User: A valine on a helix near the N terminus sits amid this site, on a MurR/RpiR family transcriptional regulator from Bacillales. How does my minibinder meet it?

Target: MQSFMKQLVQQRDKLSQLEKQVLNFFIRYPEKIDSLKLEDAAKEMYVSTATISRTCKKLGYQGFQDFKLQLKLYRHDVGDSKHHEPSASLSAHISRYEQDMHEALKRIDENLLKQANSMIKRAKQIEWFGVGHSYSVCLDASKKLIMLGKRSMARTDWDDLRYAALNLTKDDLAIFVSNSGETLNILEYAHLVKKQGTPILSLVGTKHNRLSELSDFVFYTPIKNYYHGEIDMCSRAPFNIFLDLLLLEYGS

Starting binder: SRLRRRLQRDRRELQEEVVRIMRRLGFSEEAIREAERSSRRAARGSPREVEEFIWLQEEQIRRFREEHGNDEALDLAEFILLVLKQMVR

Model: Binder helix 4 lays F79, I80 and V83 against that valine, target V9, while D10 and E13 on helix 1 pair with target K6. All structures and shifts in binding here are predictions, not measurements.

User: What do R4→V, R63→Q and V88→A do in the binder?

Model: Computed binding holds steady, so the starting design remains the reference, the best so far. Position 88 gives up a backbone hydrogen bond to target K82, and the other two hardly engage the target.

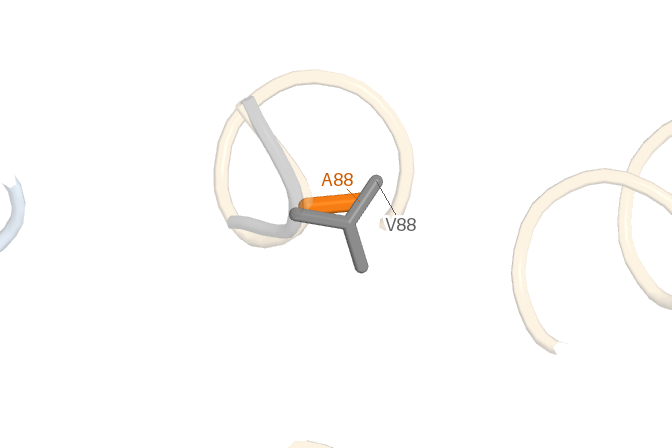
V88→A, old side chain gray and new orange, with no target residue (blue in close-ups) near enough to draw. Only one of the repeated predictions is pictured each time, with dashes for its possible hydrogen bonds; the description keeps to bonds found in a majority of the models.

User: And R9→Y with D10→S?

Model: Predicted affinity falls sharply. Binder D10 hydrogen-bonds to target S3 and forms a salt bridge with K6, whereas the short, neutral serine only grazes S3. That probably matters more than position 9 leaving target M1, though the changes are not separated.

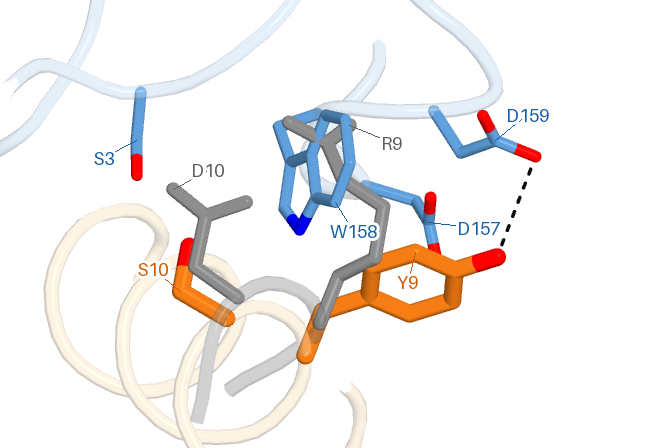
D10→S and R9→Y, with target S3, D157, W158 and D159.

User: What about L56→F, L84→M and R89→W?

Model: Computed binding goes up, and this variant becomes the reference. Position 89 trades a salt bridge with target E31 for packing against K82, F56 brushes target K224, and M84 makes no lasting contact. The binder also shifts, adding helix 1 contacts with target M1, Y74 and D77, so no single change earns the credit.

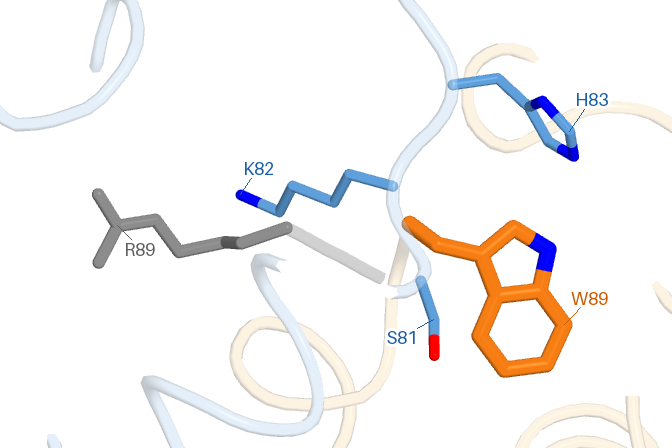
R89→W beside target S81, K82 and H83.

User: How about L7→F, R9→M and E59→Y?

Model: They are predicted to destabilize the complex and are dropped. F7 keeps target Y74 and adds V78, but methionine cannot replace the hydrogen bond from binder R9 to the backbone of target M1. Y59 is disengaged, and binder F79 loses target L8. The losses may outweigh the added packing.

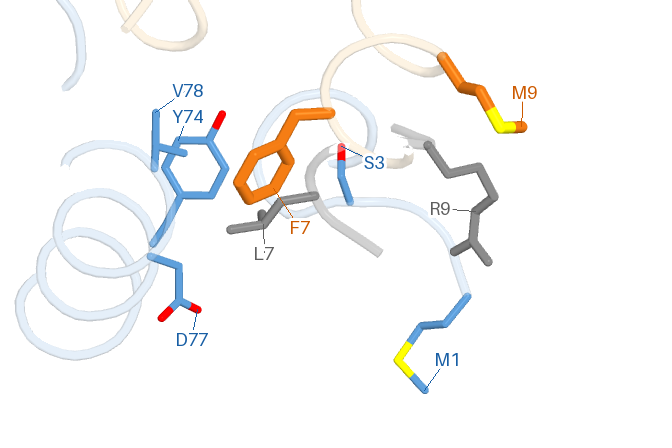
L7→F and R9→M, with target M1, Y74 and V78.

User: E58→D and Q86→I?

Model: Computed binding goes far down. Isoleucine retains packing against target M5 but cannot make glutamine's hydrogen bond to the backbone of target I27, and the bond to Y74 also goes. The shorter D58 loses a salt bridge with target K224. Either change could be responsible.

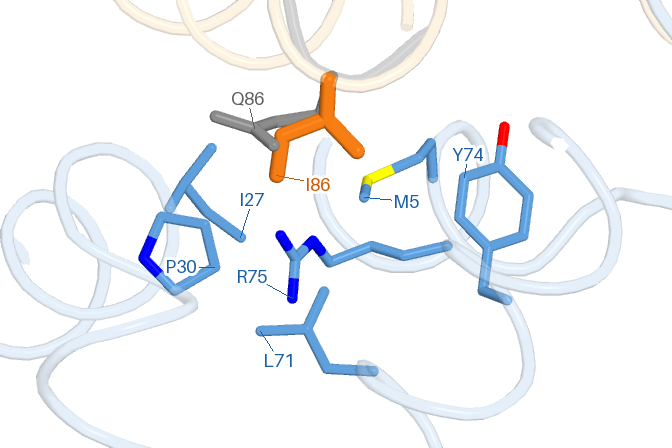
Q86→I among target M5, I27, P30 and Y74.

User: L3→M and R4→K?

Model: Predicted affinity is about level, and the reference stays. Methionine rests against target D77 as leucine does, and position 4 loses only a glancing touch with target H83.

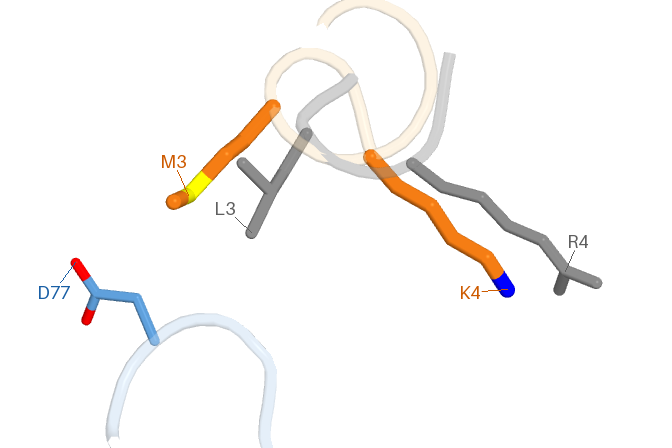
L3→M and R4→K, with target D77.

User: What comes of D10→E, L76→Y and L82→I?

Model: Predicted affinity rises, and all three carry forward. E10 keeps the hydrogen bonds to target S3 and now packs against it too. Y76 spans target V9 and R12, where leucine meets only R12, while I82 keeps target I27 and R28 but loses N24. Longer reach at 10 or 76 plausibly helps.

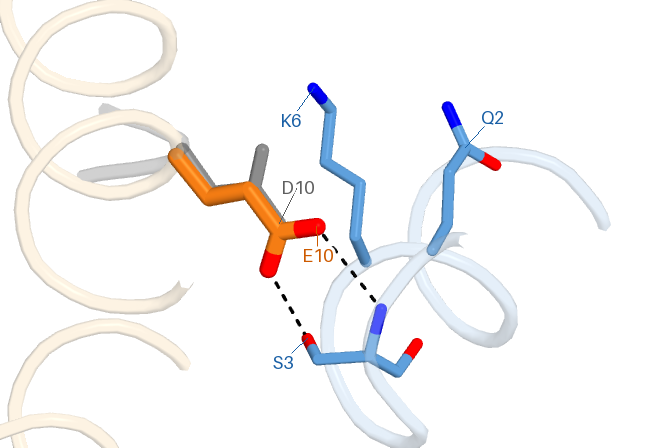
D10→E beside target Q2, S3 and K6.

User: And R6→M with V88→I?

Model: The pair is predicted to stabilize the complex, giving a new reference. Binder M6 exchanges arginine's hydrogen bond to the target M1 backbone for packing along M1, Q2 and S3, a loop that may suit a flexible, uncharged side chain. I88 only skims target V78, but neighboring W89 now settles against it, so either end could contribute.

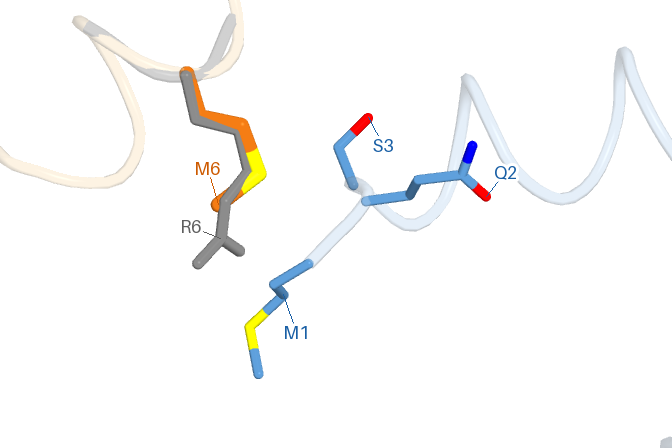
R6→M alongside target M1, Q2 and S3.

User: D75→E and V83→I?

Model: Computed binding is essentially unchanged, so neither is kept. E75 reaches a hydrogen bond with target Q17, and I83 adds target L8 and I27 to valine's M5 and V9. The contacts do not explain the lack of gain.

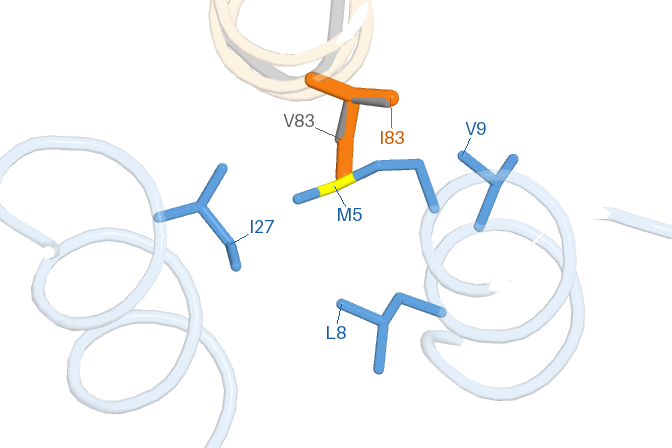
V83→I among target M5, L8, V9 and I27.

User: What if E72→D joins D75→E and V83→I?

Model: Predicted affinity again roughly matches the reference, which stands. The same new contacts appear, while the shorter D72 loses a salt bridge with target K20.

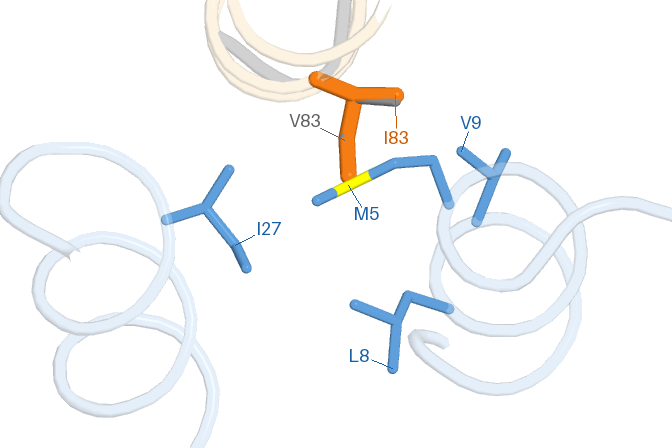
V83→I in this variant, with target M5, L8, V9 and I27.

User: E72→Y, D75→Q and F79→L?

Model: These are predicted to destabilize the complex greatly, and the binder cannot be placed reliably. In the reference, F79 lies across target V9, R12 and L23, and E72 pairs with target K20. Leucine may underfill that patch, and removing acids near basic residues may add to the cost.

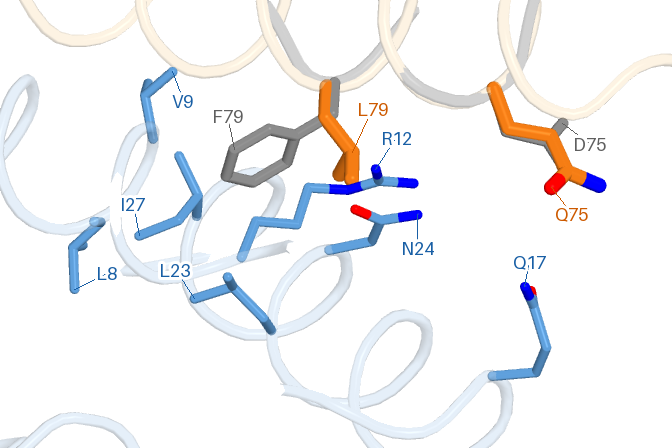
F79→L and D75→Q, with target V9, R12, Q17 and L23.

User: How do F27→M, P47→T and I82→L fare?

Model: Computed binding hardly moves, and the reference is retained. Binder positions 27 and 47 stay out of contact. L82 keeps target R28 and swaps I27 for N24, suggesting that either aliphatic shape fits.

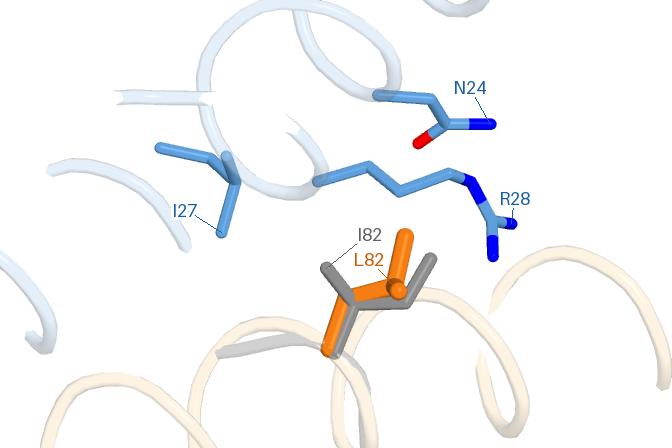
I82→L beside target N24, I27 and R28.

User: E13→Q, Y76→W and I88→L?

Model: Predicted affinity falls steeply. The salt bridge from binder E13 to target K6 becomes a hydrogen bond, while W76 still covers target V9 and R12, and L88 still skims V78. The lost charge is a plausible cause, though tryptophan's bulk cannot be excluded.

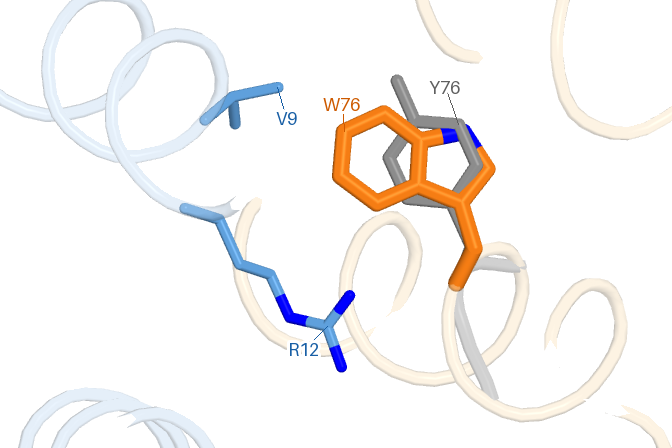
Y76→W with target V9 and R12.

User: What about just E72→D and V83→I?

Model: The complex is predicted to be about as stable, so the reference holds. The salt bridge to target K20 disappears as I83 gains target L8 and I27. Both effects may be small, or they may cancel.

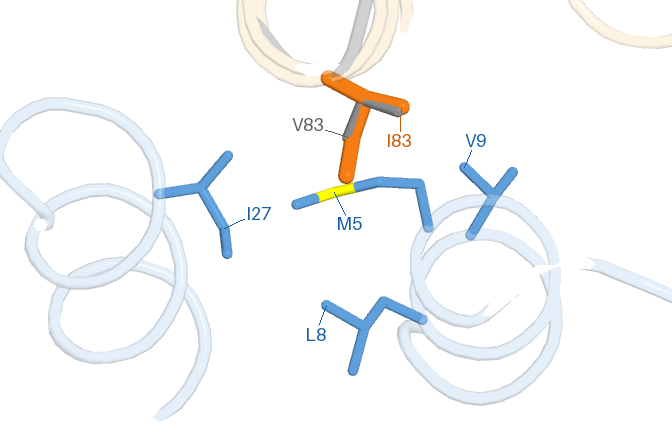
V83→I, with target M5, L8, V9 and I27 drawn.

User: E13→L, E58→F and F79→I?

Model: Computed binding goes down heavily, with no trustworthy bound structure to inspect. Leucine cannot form a salt bridge with target K6, and branched isoleucine may fit poorly where the flat F79 ring lies. Binder E58 has no lasting contact in the reference, so the other two are likelier causes.

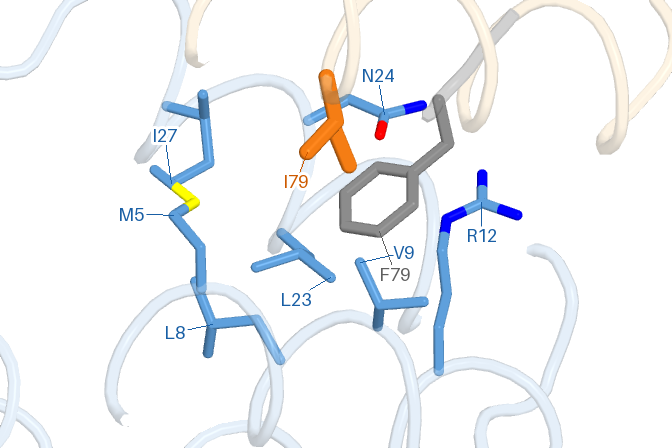
F79→I amid target V9, R12, L23 and I27.

User: L7→K, E10→Y and Y76→Q?

Model: There is a large fall in predicted affinity, and the binder's placement is uncertain. The changes replace the leucine against target Y74, the acid bonded to S3 and the ring over V9 and R12. Any of these could matter.

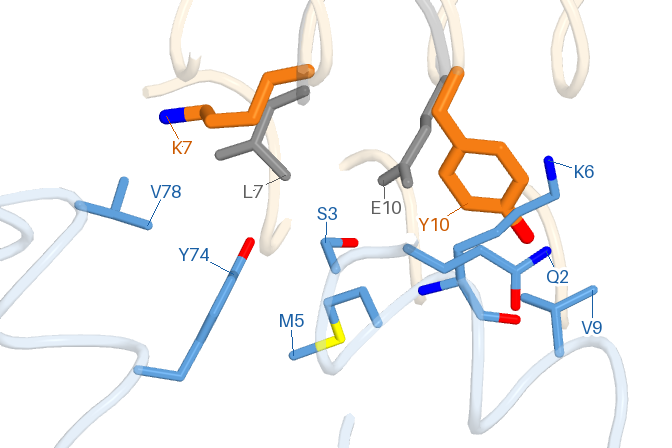
E10→Y and L7→K, with target S3, K6 and Y74.

User: And E52→V with Y76→Q?

Model: Computed binding goes down, so both are discarded. Q76 hydrogen-bonds to target R12 but gives up tyrosine's packing against V9 and R12. Position 52 makes no lasting contact either way, which points to the missing ring.

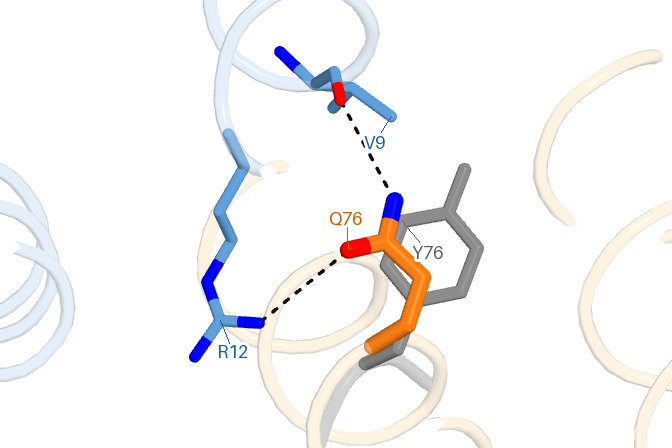
Y76→Q beside target V9 and R12.

User: Which design is best overall?

Model: The one carrying R6→M, D10→E, L56→F, L76→Y, L82→I, L84→M, V88→I and R89→W. Its predicted affinity is far above that of the start, and its interface is modelled with confidence.

Final binder: SRLRRMLQRERRELQEEVVRIMRRLGFSEEAIREAERSSRRAARGSPREVEEFIWFQEEQIRRFREEHGNDEALDYAEFILIVMKQMIW

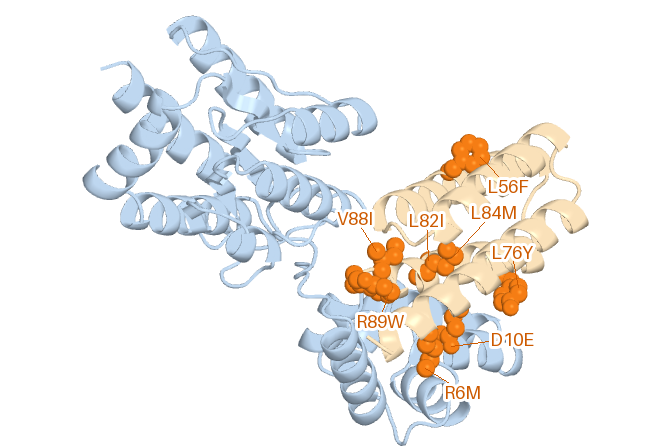
The final complex, target pale blue and binder pale orange, with side chains that differ from the start as orange spheres.

User: So what does this target want from a binder?

Model: The predictions favor a hydrophobic center edged by polar anchors, though every variant combines changes, so individual roles are inferred. On binder helix 4, they favor aromatic Y76 and F79 over target V9 and R12, aliphatic residues at 82 and 83, and Q86 bonding to the backbone of target I27.

On helix 1, they favor acids at 10 and 13 facing target S3 and K6, methionine at 6 along the target's N terminus, and leucine at 7 against target Y74. Tryptophan at binder position 89 appears to suit target V78.

They disfavor neutralizing those two acids, replacing the rings at 76 and 79 with smaller side chains, or making 86 nonpolar. Extra contacts alone, as at 75 and 83, need not raise computed binding.